Side-chain replacements in an antibody Fv directed at a nucleoside diphosphate kinase regulator

The site on this target, a nucleoside diphosphate kinase regulator from Burkholderiales, posed a problem of mixed chemistry. Its largely helical surface placed leucine, alanine and methionine side chains among arginines and numerous carboxylates, so a binder had to accommodate both hydrocarbon and charge. All structures and binding effects described here were predicted by computation, not measured.

Target sequence, possibly a single domain: MNFSSSSSSSTLAAAPQPVRERTLTQLDHARLSRLLDSQDDPGEVLSEMLDMSEVVDPREIAADIVTMNSRVLLADAGGARPQELTLCYPEQAQASQGKVSVLSPVGASLLGAQVGRTVQWTPPGGAARQALVQALLYQPEAAGDFLR

Starting Fv: VH: EVQLQESGPSLVKPSQTLSLTCSVTGDSKSGGRWSWIRKFPGNKLEYMGYISRRGPRKYHPSLKSRISITRDTSKNQYYLQLNSVTTEDTATYYCARLILEYWGQGTSVTVSS VL: DIVLTQSPATLSVTPGDSVSLSCRASQSIFDFLHWYQQKSHESPRLLIKYATELASGIPSRFSGSGSGTDFTLSINSVETEDFGMYFCQQSFSRLRTFGGGTKLEIK

Predicted complex (target, then binder):
Amino acid sequence: MNFSSSSSSSTLAAAPQPVRERTLTQLDHARLSRLLDSQDDPGEVLSEMLDMSEVVDPREIAADIVTMNSRVLLADAGGARPQELTLCYPEQAQASQGKVSVLSPVGASLLGAQVGRTVQWTPPGGAARQALVQALLYQPEAAGDFLR
Amino acid sequence: EVQLQESGPSLVKPSQTLSLTCSVTGDSKSGGRWSWIRKFPGNKLEYMGYISRRGPRKYHPSLKSRISITRDTSKNQYYLQLNSVTTEDTATYYCARLILEYWGQGTSVTVSS
Amino acid sequence: DIVLTQSPATLSVTPGDSVSLSCRASQSIFDFLHWYQQKSHESPRLLIKYATELASGIPSRFSGSGSGTDFTLSINSVETEDFGMYFCQQSFSRLRTFGGGTKLEIK
């Protein structure tokens, strides 16, 4: 039992989960490839994700992997209250409801991440930020929603 | 408007390496996937593989031991290298940006002794 | 590998006929299916993307339908310039594949 990990997550030194250790479902990979092909200047992180990540059948993905339309609990390194976010496609993004686009820096950092791992992103014009993927509150695949 | 043109030898001997160049004009974008496709006698198409922004990413498994796709961003050129060719590699070779409707004119390559 | 099976292999028609070409996938590919036309001595030309979306500059007599495993390209009132080869292609998996083609020829 790692009792201090919840308190030590606000003092994290853990390296962000690298892109090569991420996992995508085949359906998310296909849809995101379509999305990026329509972009004039797609984000570097998401493009690298699609090139390097492991791709599995939606029915075979582990239940603790962040997929498209997953709801995650994200714990900031600064010790603030964990934030609930839903990872979504750009047309569904709505900051007031915690729905973050996969094209955003934070959204791209979440895709394919495993619960218990750290993610990192750099907001436009800002310094790099880190957070713990504390929980996965909803994963479509774990709920049997393979078509979403 | 984007235009693609293939160039390279029309005749290659068995066991040699086929090397083709795709020259692209009218495109300044760095995104997307640039593909090589070939059409065999008998009108069968095969997707050989693509290169993304970071170099070759995916090749057809039947070719992966023999194929290399590379790019020179300063020349806006894309290259196909296919090693150890046989007569079964005789085909018309195309470079393309699939889904985006841009295809080269194609170049016919015969592999024969 | 995702196998795409096109039928029929050859379709002989008179200009003005309406026709349908079939493409069947060996597994679900959702709507990640595209249609191309290739006339003699020309490069392939994109007709339909993502099962149903008409590509830019393509006449409205062409249409696509289907999802999952069964897809159809329809040509309403075939014109003389429509004769040639038709291919389907899937982009669902990284290993993209083509169907074997349907030859549309004059009767």

Numbering is sequential along each chain and follows no antibody scheme. Binder residues are marked heavy or light, and all others belong to the target. Each trial was compared with the parent sequence, the best design up to that point, which changed only where stated.

In trial 1, heavy I99P was predicted to be advantageous. The isoleucine in CDR-H3 had made no steady target contact, whereas proline packed against D37, and heavy R33 gained a salt bridge to the same aspartate. The rigid ring may have settled the loop beside this residue. The variant became the parent sequence.

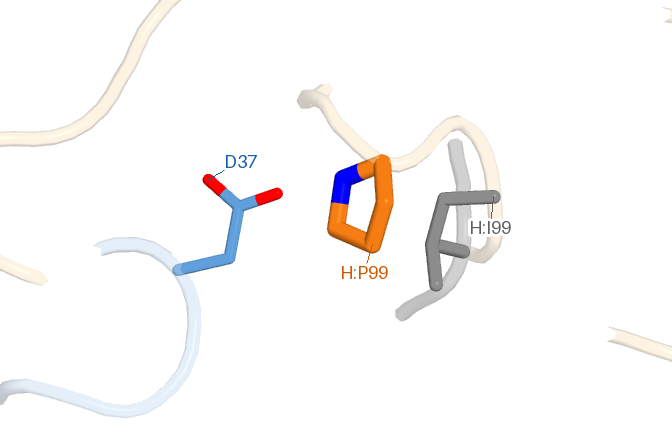
Heavy I99P beside target D37, with the old side chain in gray, the new one in orange and target residues in blue. Here and below, any dashes link polar atoms that lie close in one sampled model; the text goes by what most predictions agree on, which may be fewer bonds.

Trial 2 combined light F32W and light Y50F and was predicted to be severely damaging. In the parent sequence, light F32 (CDR-L1) lay against A30, R31 and R34, and light Y50 (CDR-L2) against R34. The variant could not be placed reliably on the target. The bulkier indole or the missing hydroxyl might have been responsible.

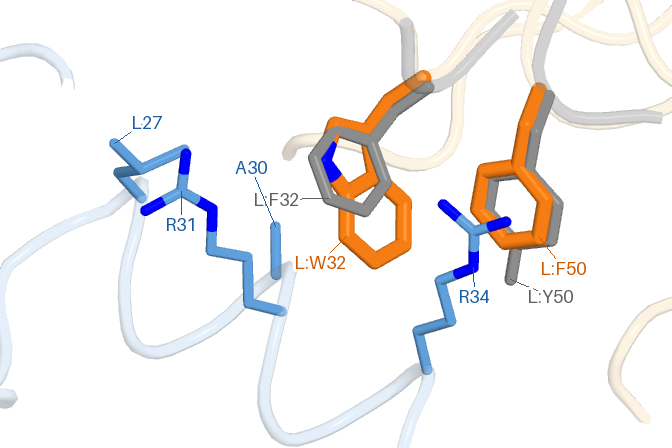
Light F32W and Y50F, overlaid on the parent pose, with target L27, A30, R31 and R34.

Light S93L, in trial 3, was predicted to be tolerated. Serine at this CDR-L3 position had only grazed Q26. Leucine packed against it, but the added contact brought no evident benefit.

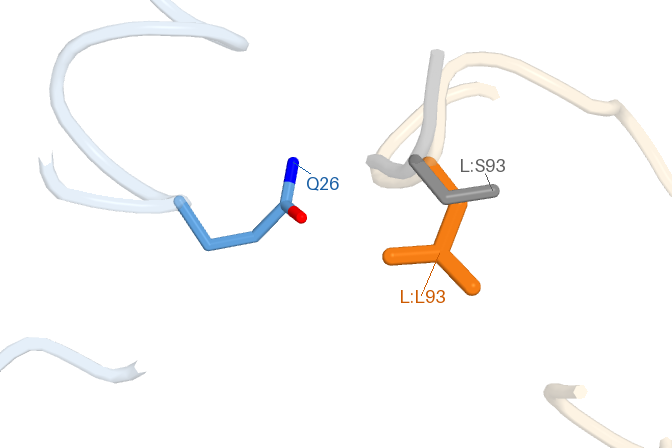
Light S93L beside target Q26.

Trial 4 paired heavy Y50V with heavy P56S in CDR-H2 and left predicted binding essentially unchanged. Valine lost the tyrosine's marginal contact with D51, and serine only brushed D51 where proline had packed on both D51 and M52. Heavy R54 gained packing on E48, which may have compensated.

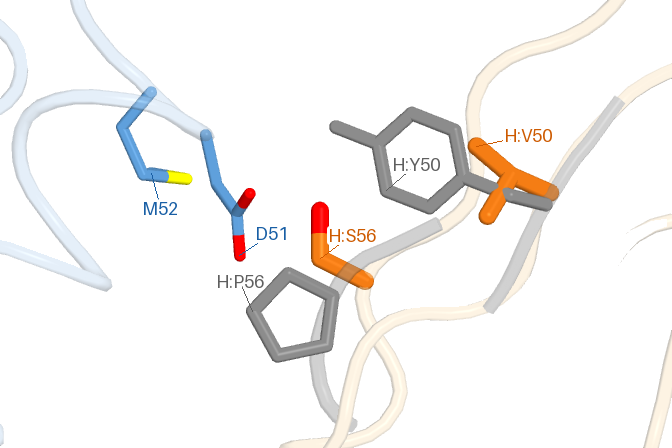
Heavy Y50V and P56S with target D51 and M52.

Heavy R54L, light S91V and light F92H together made a much poorer predicted binder in trial 5. Heavy R54 had rested on E44, and light S91 had scarcely reached A30. Light F92 had covered Q26, L27 and A30 while hydrogen-bonding to Q26 through its backbone. No dependable complex emerged. Removing a cation near carboxylates and making a nonpolar contact more polar were both plausible causes.

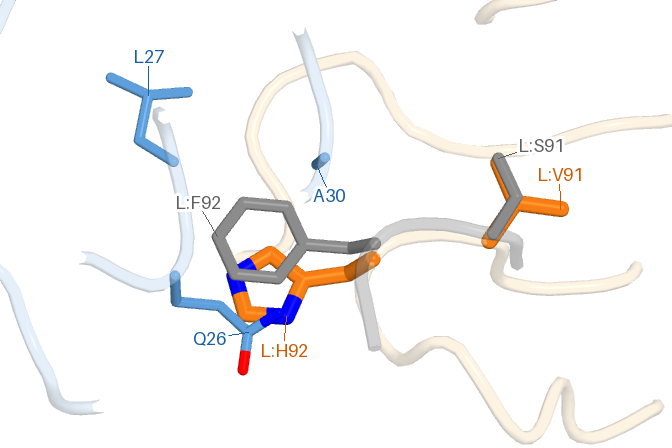
Light S91V and F92H, overlaid on the parent pose, with target Q26, L27 and A30.

With light F92Y and light R96S, the trial 6 variant was predicted to bind more tightly. Tyrosine kept the backbone hydrogen bond and the packing on Q26 and L27, though not on A30, while neither residue at light 96 engaged the target steadily. Heavy R54 gained a hydrogen bond to S47 and packing on E48 and D51. Against this, heavy R33 lost its salt bridge and light R94 its hydrogen bonds to H29 and the L50 backbone. These mixed changes did not reveal which replacement helped, and both were carried forward.

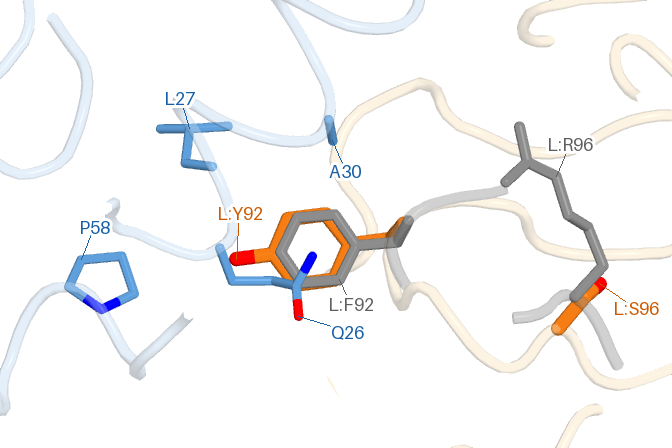
Light F92Y and R96S with target Q26, L27, A30 and P58.

Trial 7, heavy R54Y with light F32W, was far inferior by the score. The arginine had formed salt bridges with E44 and D51 and a hydrogen bond with S47, and the phenylalanine had covered A30, R31 and R34. The variant's placement was too uncertain to assign contacts. Tyrosine could not have supplied the salt bridges, and the recurrence of light F32W from trial 2 suggested crowding by tryptophan, although neither replacement was tested alone.

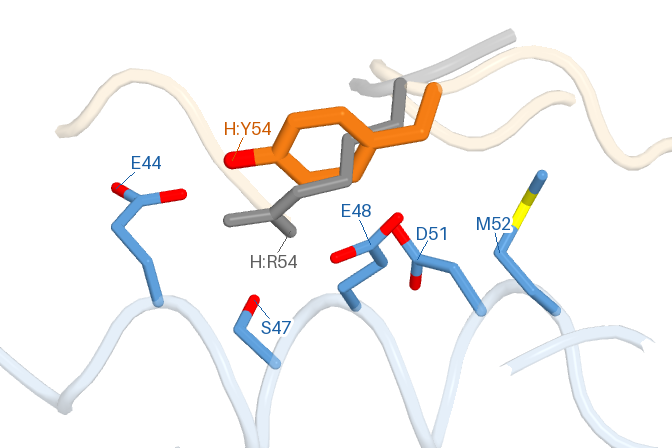
Heavy R54Y, overlaid on the parent pose, with target E44, S47, E48, D51 and M52.

In trial 8, heavy R33H, heavy P56V and light F30V were predicted to be tolerated together. Histidine exchanged faint contacts with H29 and S33 for one with D51. Valine at heavy 56 packed on D51 as well as M52, whereas valine at light 30 only skimmed L27, on which phenylalanine had packed. Gains and losses elsewhere, including a new hydrogen bond from heavy S52 to D51 and lost packing of heavy P99 on D37, appeared to balance.

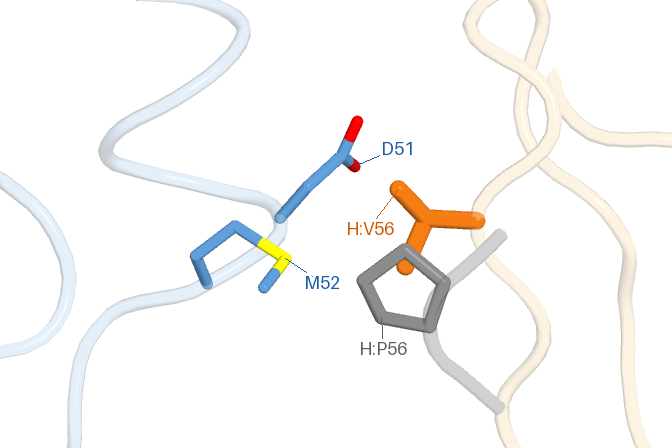
Heavy P56V with target D51 and M52.

Heavy R54H with light F30L, in trial 9, was expected neither to help nor to hurt. Histidine made hydrogen bonds to E44 and D51 in place of the arginine's salt bridges and packed on S47, E48, D51 and M52. Leucine preserved the contact with L27. A compact hydrogen-bond donor thus seemed able to substitute for a full charge at heavy 54.

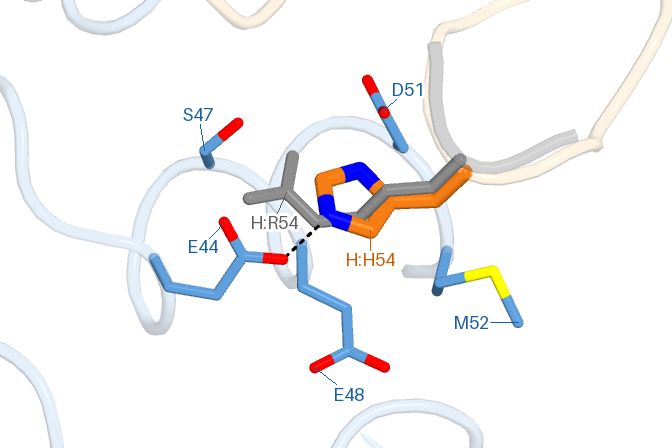
Heavy R54H with target E44, S47, E48, D51 and M52.

The trial 10 variant, heavy S52N with heavy P99L, was predicted to bind more weakly. Asparagine added a hydrogen bond to the serine's packing on D51, but leucine lost the proline's contact with D37. Heavy K29 also lost its hydrogen bond to the D37 backbone, and heavy R54 its contacts with S47 and E48, despite some light-chain gains. The result agreed with the preference for proline in trial 1 without excluding a cost from asparagine.

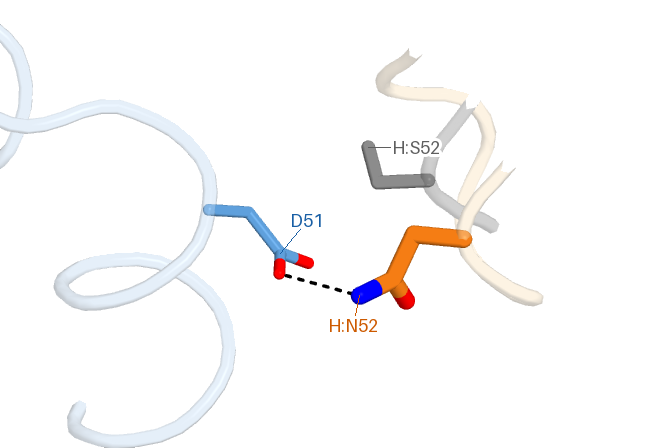
Heavy S52N beside target D51.

Light Y92Q alone, in trial 11, was expected to hurt greatly. Tyrosine had packed on Q26 and L27, and with glutamine no credible bound arrangement was obtained. Since either residue could offer the backbone hydrogen bond to Q26, the loss probably reflected removal of the broad aromatic ring.

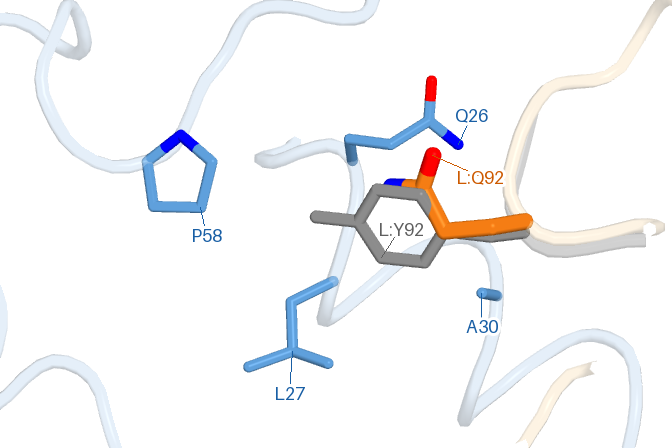
Light Y92Q, overlaid on the parent pose, with target Q26, L27, A30 and P58.

Trial 12 introduced light D31I and light Y92L and gave a far poorer predicted binder. The replacements removed the CDR-L1 carboxylate that paired with R34 and the ring that covered Q26 and L27. The modelled complex was unreliable, and either loss might have sufficed.

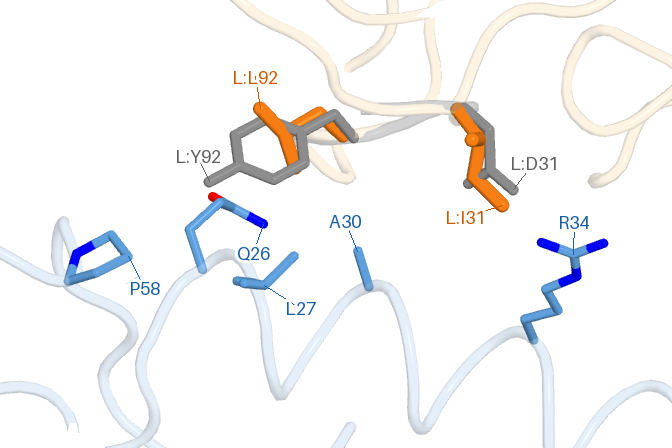
Light D31I and Y92L, overlaid on the parent pose, with target Q26, L27, A30, R34 and P58.

Heavy S30E was predicted to be neutral in trial 13. The CDR-H1 serine had lain at the fringe of E44 and S47, and glutamate brought a like charge close to E44. Repulsion may have been small because the position was peripheral.

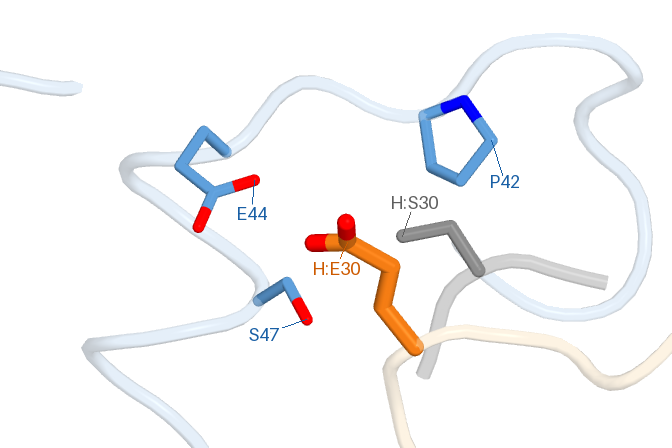
Heavy S30E with target P42, E44 and S47.

Trial 14 returned to light S93L, now alongside light Y92, and it was again predicted to be tolerated. Leucine turned a glancing contact with Q26 into packing, while light F32 lost its packing on R34.

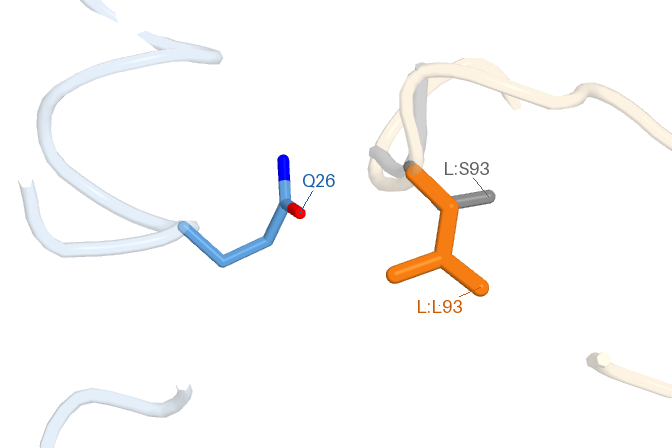
Light S93L beside target Q26.

Heavy G32R, heavy K58F and light S93G were together superior by the score in trial 15. Neither old heavy-chain residue had held a steady contact. The new CDR-H1 arginine formed a salt bridge with D40, and the CDR-H2 phenylalanine packed on D51, while glycine, like serine, hardly met Q26. Heavy R33 and heavy R53 both gained salt bridges to D37, and heavy S52 a hydrogen bond to D51, although heavy K29 and heavy R54 lost some contacts. Better pairing with the acidic surface was a likely explanation, but no replacement was isolated. All three entered the parent sequence.

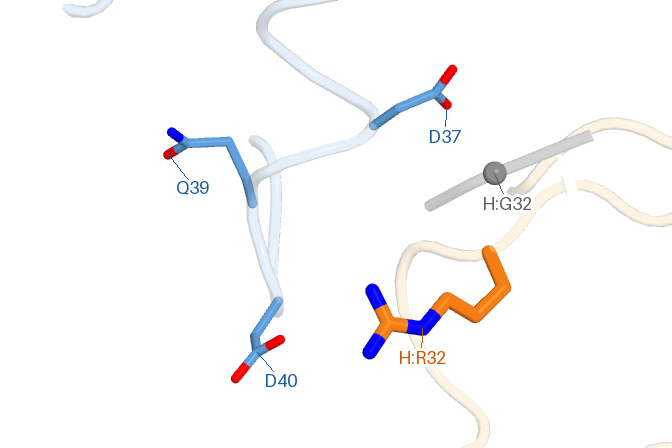
Heavy G32R, with the earlier binder overlaid on the new pose, beside target D37, Q39 and D40.

In trial 16, light G93L made no appreciable difference to predicted binding. Leucine again packed on Q26 where the smaller residue had barely reached it. Light R94 gained a hydrogen bond to H29, and heavy R53 lost its salt bridge to D37.

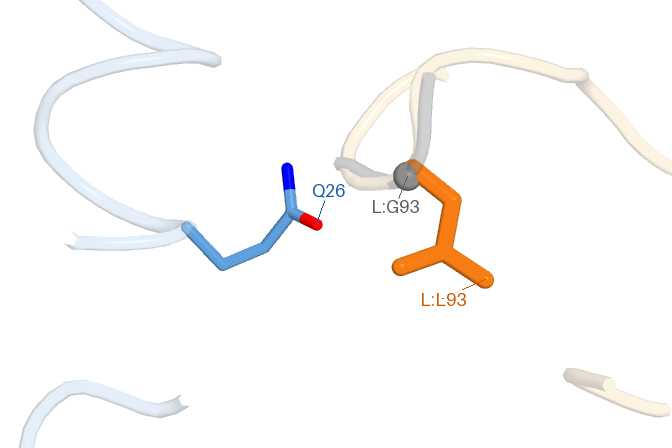
Light G93L beside target Q26.

The best design was therefore that of trial 15, carrying heavy G32R, K58F and I99P and light F92Y, S93G and R96S. It was predicted to bind far more tightly than the starting Fv, with a confidently modelled interface.

Final Fv: VH: EVQLQESGPSLVKPSQTLSLTCSVTGDSKSGRRWSWIRKFPGNKLEYMGYISRRGPRFYHPSLKSRISITRDTSKNQYYLQLNSVTTEDTATYYCARLPLEYWGQGTSVTVSS VL: DIVLTQSPATLSVTPGDSVSLSCRASQSIFDFLHWYQQKSHESPRLLIKYATELASGIPSRFSGSGSGTDFTLSINSVETEDFGMYFCQQSYGRLSTFGGGTKLEIK

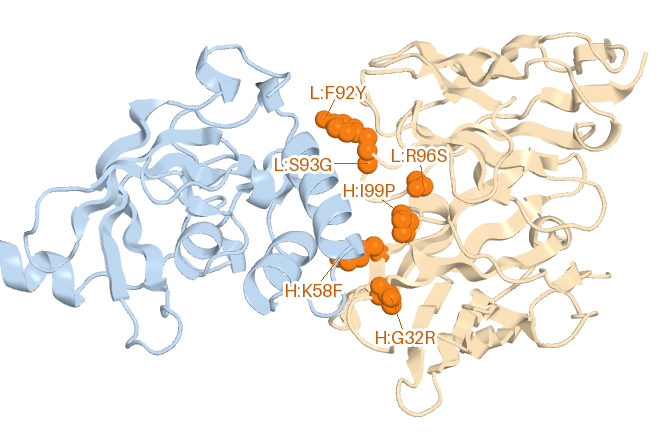
The final complex, with the target in pale blue, the binder in pale orange and side chains differing from the start as orange spheres.

Overall, the predictions favored a heavy chain that met the target's carboxylates with cations and hydrogen-bond donors: heavy R32 at D40, heavy R33 and R53 at D37, heavy S52 at D51, and arginine or histidine at heavy 54 near E44. They also favored proline at heavy 99, and the best design packed heavy P56 and F58 against D51. On the light chain, they favored tyrosine or phenylalanine at 92 over Q26 and L27, and retention of light F32 on A30 and R31, with light D31, E53 and Y50 surrounding R34. Light 30 accepted smaller hydrophobic residues, and extra bulk at light 93 gained nothing. The clearest replacement to avoid was glutamine at light 92. Histidine or leucine there, tryptophan at light 32, isoleucine at light 31, and leucine or tyrosine at heavy 54 were also suspect, although their large predicted penalties were seen only in combination with other replacements.